The target is an Smr domain-containing protein from Oscillospiraceae, or possibly one domain of it: MKAITRELNLELGRPTADEALRRLEAELEAARHMNTPLLKLIHGYGSSGKGGRIRTASRKYLLAQQEKGRIAAVVPGERFTIFDETTRRALQQYPHLRQDRDLERENMGVTFVFMRRF

The starting binder is a nanobody of 125 residues: QVQLVESGGGSVQAGGSLRLSCAASGQTSGILLIGWFRQAPGKEREGVAALGFITGKTYYADSVKGRFTVSLDNAKNTVYLQMNSLKPEDTALYYCAAFNRRLSGGSLEDLFDYWGQGTQVTVSA

In silico complex, binder last:
Amino acid sequence: MKAITRELNLELGRPTADEALRRLEAELEAARHMNTPLLKLIHGYGSSGKGGRIRTASRKYLLAQQEKGRIAAVVPGERFTIFDETTRRALQQYPHLRQDRDLERENMGVTFVFMRRF
Amino acid sequence: QVQLVESGGGSVQAGGSLRLSCAASGQTSGILLIGWFRQAPGKEREGVAALGFITGKTYYADSVKGRFTVSLDNAKNTVYLQMNSLKPEDTALYYCAAFNRRLSGGSLEDLFDYWGQGTQVTVSA
Repeated sequence: MKAITRELNLELGRPTADEALRRLEAELEAARHMNTPLLKLIHGYGSSGKGGRIRTASRKYLLAQQEKGRIAAVVPGERFTIFDETTRRALQQYPHLRQDRDLERENMGVTFVFMRRF
Repeated sequence: QVQLVESGGGSVQAGGSLRLSCAASGQTSGILLIGWFRQAPGKEREGVAALGFITGKTYYADSVKGRFTVSLDNAKNTVYLQMNSLKPEDTALYYCAAFNRRLSGGSLEDLFDYWGQGTQVTVSA
């Protein structure tokens, strides 16, 4: 149950975008090997002077991984709403997300990564 | 438990306006969205508009964009649907429904856990 969503704070330690991206790459590798179905990334969006850079780098990398078939879906926090088709499918597959604090909040500082197709 | 009561329906000529109300009571702290749906005779129910309770963000079907506006009065726990420039095609039974944090469903419409009884809107040519 608690192992379904792995939460990753990519801002921890005030890293550069490159350092945060390397952490994300390692965590995606681990998620594939451990069959972790869902990651929630915390990357910010503008409050620290570096917020936009970690978000931008992370989302670009995730989209490339999705194009390669290595992850199934990416839902930005601003699209974490029942009006997004991927979010609706995710809520059906992972009902605990209905209680996630960011549901319907348009939190631009987070991104959801789904490792398995639903 | 959440109770939803619609009001404000009625008859109006094409080009007219109506304002529907959806009053929410009970355990309203768990509501994430209120949506408006409509069903015309012989047709499937369709989503019309919605409002997020946390963000205040609004959503509209393409057929009503620019004509309908959804809003929230927090003090009254009431969501309004302002319907302007009404057309005969808007004639339907209008429902409000709540998407609540604590329950889940299977389909899109099943994601909405609580439904009102509906209020009739009739638009004559």

The site includes target residues I82 and F83 in a loop, helical positions from R88 to Q99, and a highly charged loop running from D100 to E106. Numbering is sequential along each chain and follows no antibody scheme. All structures and binding changes here are computed, with nothing measured in a lab. Each mutant is built on the running best, initially the starting binder.

Problem: Binder L33, in CDR1, rests against target I82 and F83. Would the L33->V mutant be predicted to bind more weakly than the running best, or more strongly?

Solution: More strongly, and it becomes the running best. V33 keeps both contacts and adds target E104. The shorter hydrophobic side chain may let the surfaces settle closer.

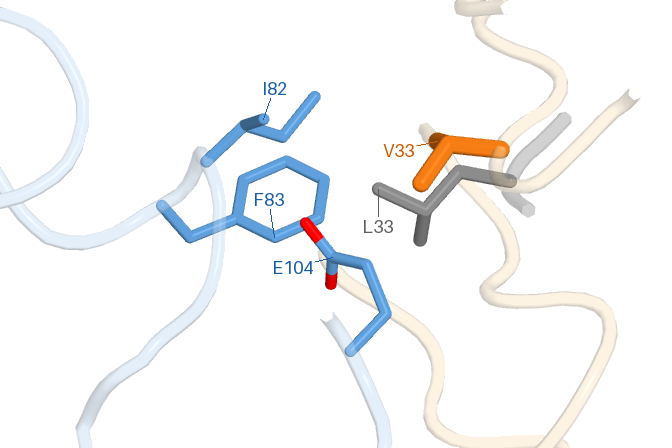
L33->V is shown with the old side chain in gray, the new one in orange, and target I82, F83 and E104 in blue. Dashes in these pictures mark polar contacts in a single prediction; a bond that most other predictions lack is treated as absent in the text.

Problem: Binder T55, in CDR2, lies against target R105. May I ask whether T55->D is bad news for binding?

Solution: Yes, the prediction is very bad news, and T55 stays. The mutant cannot be placed reliably on the target. One possible cause is repulsion between aspartate and target E104 and E106.

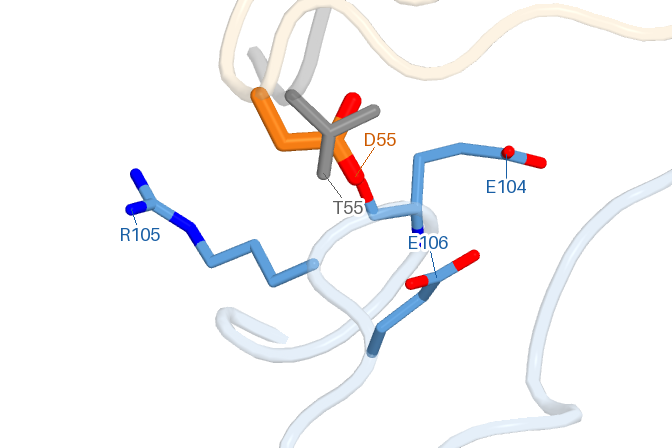
T55->D is shown with target E104, R105 and E106.

Problem: Binder T55 touches target R105, while in CDR3, binder L103 makes a backbone hydrogen bond to target R98 and binder L108 meets target R88. Would T55->H, L103->Q and L108->F together help or hurt?

Solution: They hurt predicted binding and are dropped. H55 trades R105 for target F83, E104 and E106, hydrogen bonding to E104. Q103 and F108 keep their predecessors' partners, but binder R101 loses its bond to the backbone of target R98. The losses may outweigh the gains, though no single mutation can be blamed.

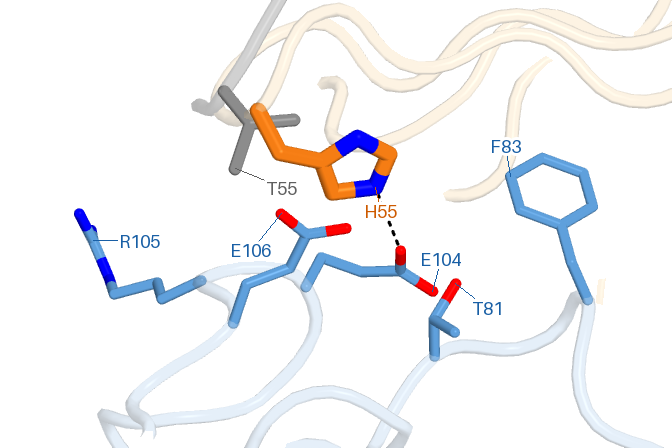
T55->H is shown with target T81, F83, E104, R105 and E106.

Problem: Binder Y59, in CDR2, leans on target F83. Binder L111, in CDR3, touches target I82 and R88 and has a backbone hydrogen bond to R98. Can you tell whether binding gets worse or better with Y59->L and L111->Y?

Solution: Worse, by the prediction, so neither is kept. L59 still meets F83. Y111 contacts target R88 and L91 and bonds to the R88 backbone, but gives up I82 and R98. Its larger ring may shift CDR3, although the two mutations cannot be separated.

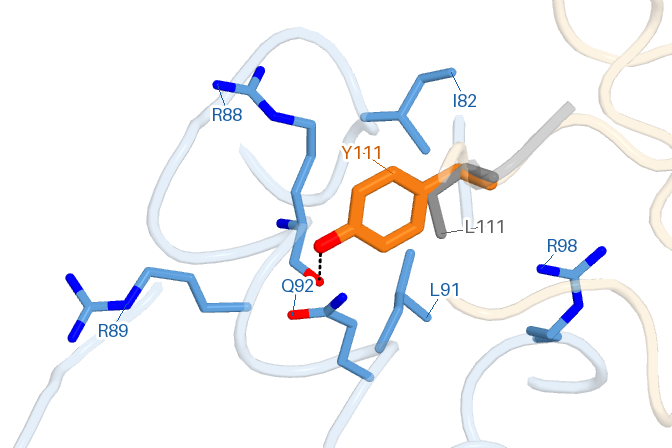
L111->Y is shown with target I82, R88, R89, L91, Q92 and R98.

Problem: Binder Y59 contacts target F83, and binder R101, in CDR3, bonds to the backbone of target R98 while sitting near the like charge of R105. Compared with the running best, does a mutant with Y59->R and R101->Y have improved binding?

Solution: No, predicted binding declines sharply, and both are discarded. R59 keeps F83 and bonds to its backbone. Y101 lies against target R98 and Q99 without the old hydrogen bond. Losing that bond, or putting a charge beside F83, may cost more than relieving the repulsion gains.

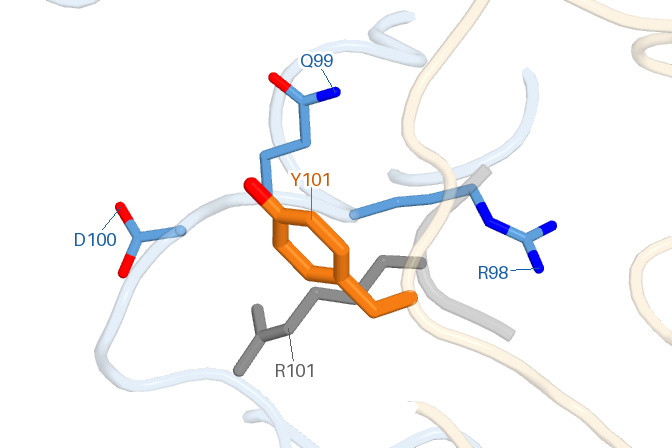
Binder R101->Y is shown with target R98, Q99 and D100.

Problem: Binder V33 touches target I82, F83 and E104, and binder N100, in CDR3, has a backbone hydrogen bond to target R98. Say we introduce V33->L and N100->Q. Gain, loss, or no real change?

Solution: A large predicted loss, so the running best stands. No trustworthy arrangement of the complex emerges. Restoring leucine undoes an earlier gain and probably contributes, while the share due to glutamine is unknown.

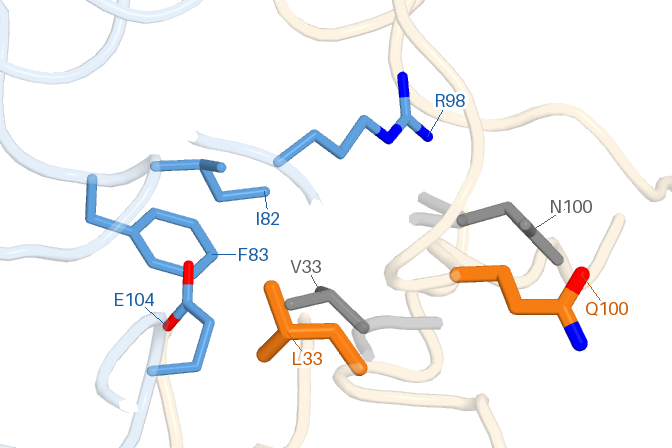
V33->L and N100->Q are shown with target I82, F83, R98 and E104.

Problem: Binder L111 sits against target I82 and R88, with a backbone bond to R98. Would the L111->T mutant bind more weakly than the running best, or more strongly?

Solution: More strongly, the model predicts, and the mutation is carried forward. T111 retains only the I82 contact, so the contacts alone do not explain the improvement.

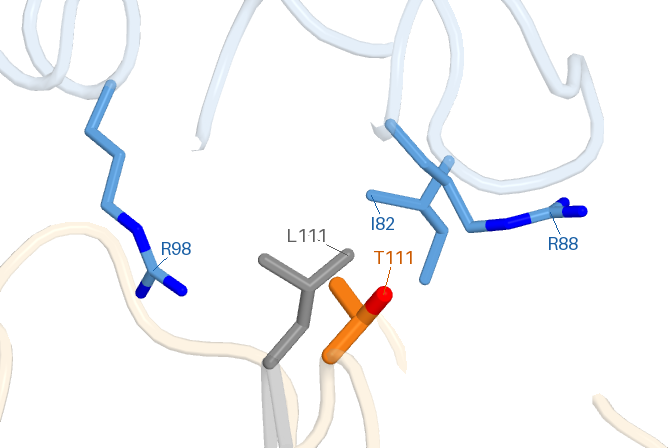
L111->T is shown with target I82, R88 and R98.

Problem: Binder N100 has its backbone bond to target R98, whereas binder E109, also in CDR3, has no lasting partner on the target. Are N100->T and E109->D bad news for binding?

Solution: No, they are predicted to be good news, and both join the running best. T100 preserves the bond, D109 grazes target Q92, and binder T55 gains contact with target E106. Either mutation might subtly adjust how CDR3 sits.

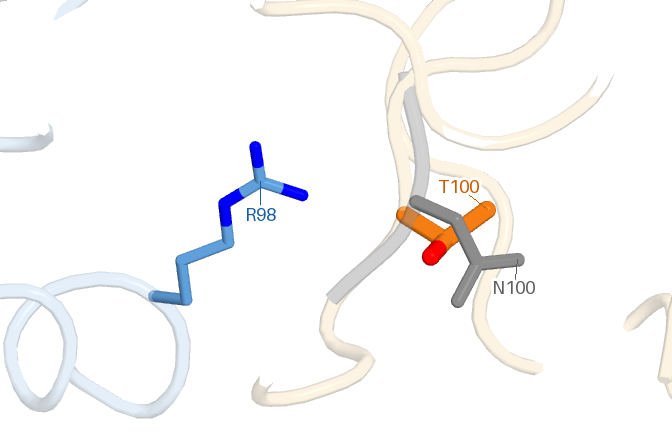
N100->T is shown with target R98.

Problem: Binder I54, in CDR2, rests on target R105. Would I54->G help or hurt the interaction?

Solution: Neither, really, in the prediction, and I54 stays. G54 only brushes target E104 and R105, which suggests that the isoleucine contact contributes little.

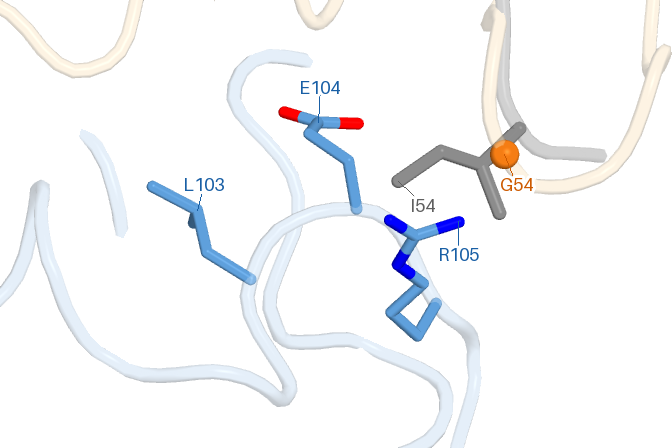
I54->G is shown with target L103, E104 and R105.

Problem: Binder T55 touches target R105 and E106. Binder F99, in CDR3, nestles among target I82, L91, R98, L103 and E104. Binder T111 meets target I82 and now has a backbone bond to R98. Does binding get worse or better with T55->W, F99->L and T111->W?

Solution: Far worse, as computed, and all three are dropped. The modelled complex is too uncertain to give contacts. Two tryptophans may crowd the interface, and leucine may underfill the space that F99 occupies.

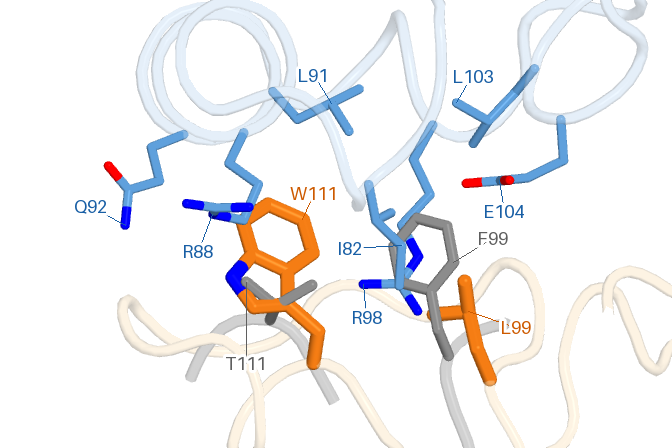
F99->L and T111->W are shown with target I82, R88, L91, Q92, R98, L103 and E104.

Problem: Binder K57, in CDR2, forms a salt bridge with target E106. Could you tell me if the K57->S mutant improves on the running best?

Solution: No, predicted binding falls steeply, so K57 remains. S57 still hydrogen bonds to E106, but a short neutral side chain apparently cannot replace a positive charge beside this glutamate.

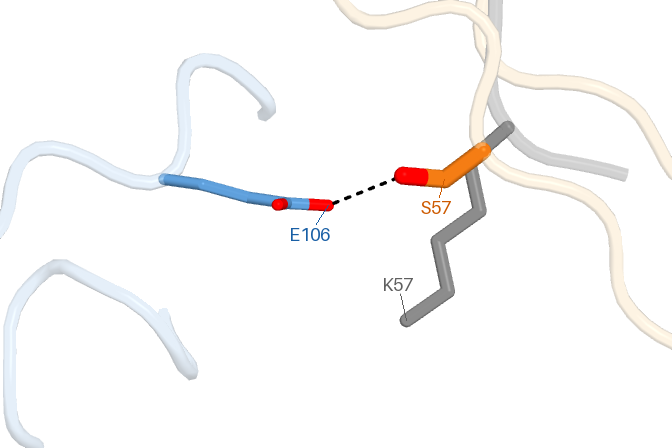
K57->S is shown with target E106.

Problem: Binder T100 makes a backbone hydrogen bond to target R98. Say we put T100->D into the binder. Gain, loss, or no real change?

Solution: A predicted loss, and T100 is retained. D100 keeps the bond and binder L103 gains a backbone bond to R98, but binder R101 loses its own bond there, and binder F99 parts from target L91 and E104. Aspartate seems to unsettle its neighbors, despite the nearby opposite charge.

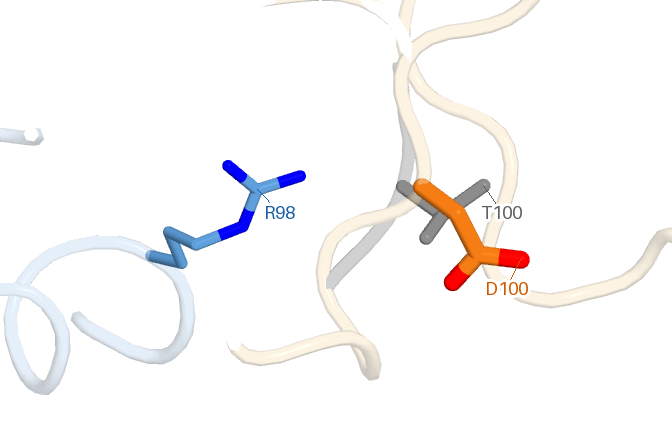
T100->D is shown with target R98.

Problem: Binder Y59 lies on target F83, and binder T111 touches target I82 and makes a backbone bond to R98. Would a mutant with Y59->P and T111->A bind more weakly or more strongly?

Solution: Weaker binding is expected, so neither is adopted. P59 still touches F83, and A111 keeps the bond but loses I82. That lost contact could be responsible, as could strain from proline in the backbone.

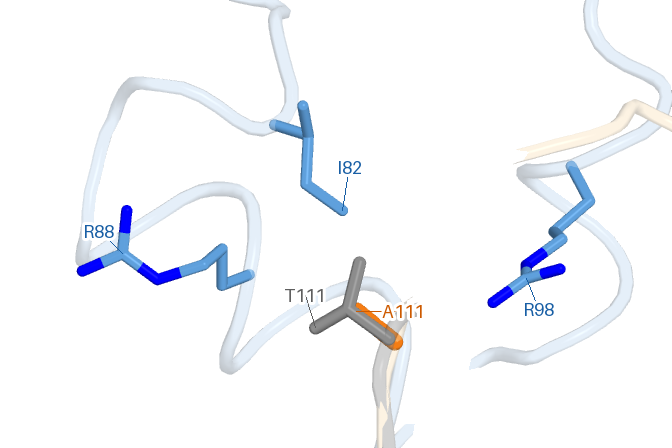
T111->A is shown with target I82, R88 and R98.

Problem: In CDR1, binder L32 contacts target L103 and E104, and binder V33 contacts target I82, F83 and E104. May I ask whether L32->I and V33->I are bad news?

Solution: Yes, predicted binding is much worse, and both are set aside. I33 keeps all three partners, but I32 loses target L103. Binder T55, F99 and R101 also lose links to target E106, E104 and Q99, respectively. The fit here appears to depend on shape as well as hydrophobicity.

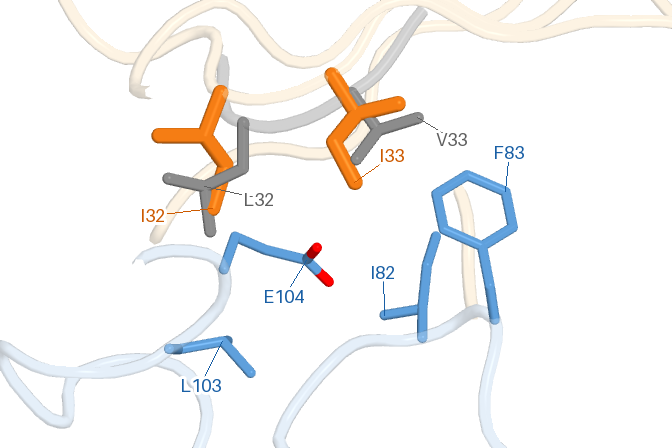
V33->I and L32->I are shown with target I82, F83, L103 and E104.

Problem: Binder F53 in CDR2 and L108 in CDR3 have no persistent target contact in the running best, and binder R102, in CDR3, only skims target R98. Would F53->I, R102->N and L108->G help or hurt?

Solution: They help predicted binding, and this mutant becomes the running best. N102 makes a backbone hydrogen bond to R98, while I53 and G108 find no stable partner. The bond and the removal of a positive charge near R98 are plausible reasons, but neither is tested alone.

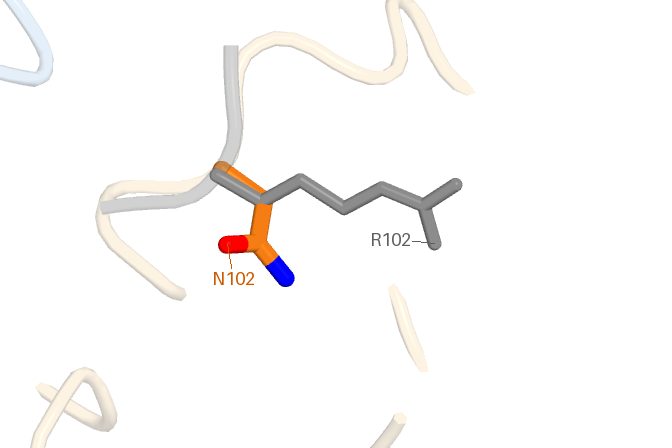
R102->N is shown with no target residue close enough to be drawn.

Problem: Binder Y59 still rests on target F83. Can you tell whether binding gets worse or better with Y59->G?

Solution: Most likely neither, according to the prediction, and Y59 stays. G59 hardly reaches F83, but binder K57 now contacts it, perhaps compensating. The ring seems dispensable here, so its removal need not explain the earlier paired losses.

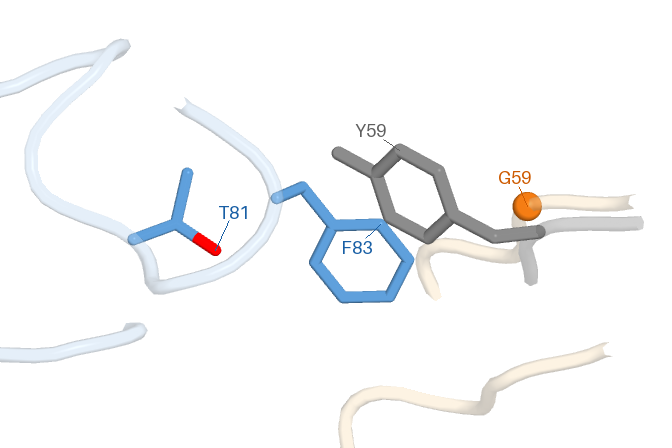
Y59->G is shown with target T81 and F83.

Problem: Binder T111 and F112, in CDR3, both touch target I82, and T111 has a backbone bond to target R98. Compared with the running best, does a mutant with T111->L and F112->Y have improved binding?

Solution: Yes, predicted binding improves, and both are kept. L111 retains the bond and trades I82 for target R88 and L91, while Y112 holds I82. Binder L103 shifts from target R98 to H96. Since threonine earlier beat leucine at 111, the gain may come from Y112 or from the altered loop around L111.

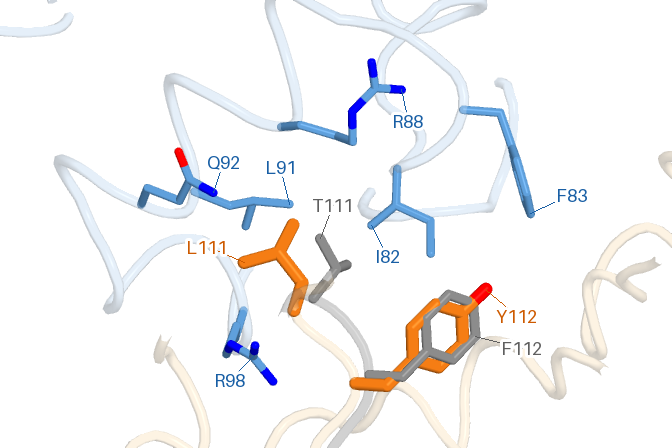
T111->L and F112->Y are shown with target I82, F83, R88, L91, Q92 and R98.

This mutant is the best overall, with a confidently modelled interface and far better predicted binding than the start. It carries L33->V, F53->I, N100->T, R102->N, L108->G, E109->D and F112->Y, with position 111 back at leucine.

Its sequence is: QVQLVESGGGSVQAGGSLRLSCAASGQTSGILVIGWFRQAPGKEREGVAALGIITGKTYYADSVKGRFTVSLDNAKNTVYLQMNSLKPEDTALYYCAAFTRNLSGGSGDDLYDYWGQGTQVTVSA

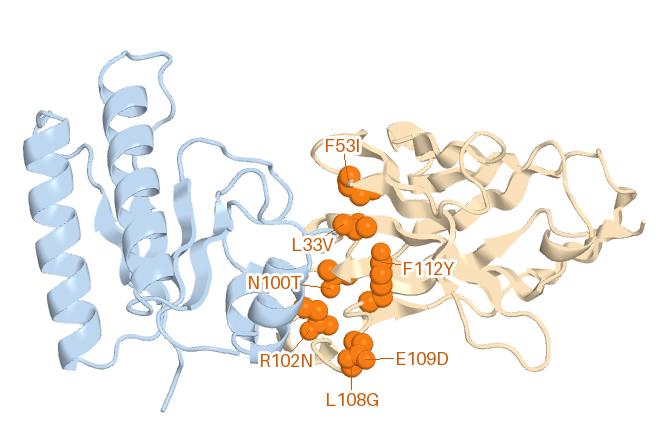
The whole final complex is shown with the target in pale blue, the binder in pale orange, and side chains that differ from the start as orange spheres.

The predictions favor a binder that covers target I82, F83 and L103 with well-fitted hydrophobic side chains: leucine at binder position 32, the smaller valine at 33, and aromatic rings at 99 and 112, though neither ring is tested alone. Facing target E104 to E106, they favor threonine at 55 and a positive lysine at 57. Target R98 anchors CDR3 through a salt bridge with binder D113 and backbone-mediated hydrogen bonds with binder T100, R101 and L111.

Binder positions 54 and 59 each tolerate glycine, and 111 takes threonine or leucine depending on its surroundings. The clearest things to avoid are aspartate at 55 or 100 and loss of the charge at 57. Less certainly, because these mutations come in combinations, the predictions also disfavor isoleucine at 32 and 33, aromatic rings at 55 or 111, and tyrosine in place of binder R101.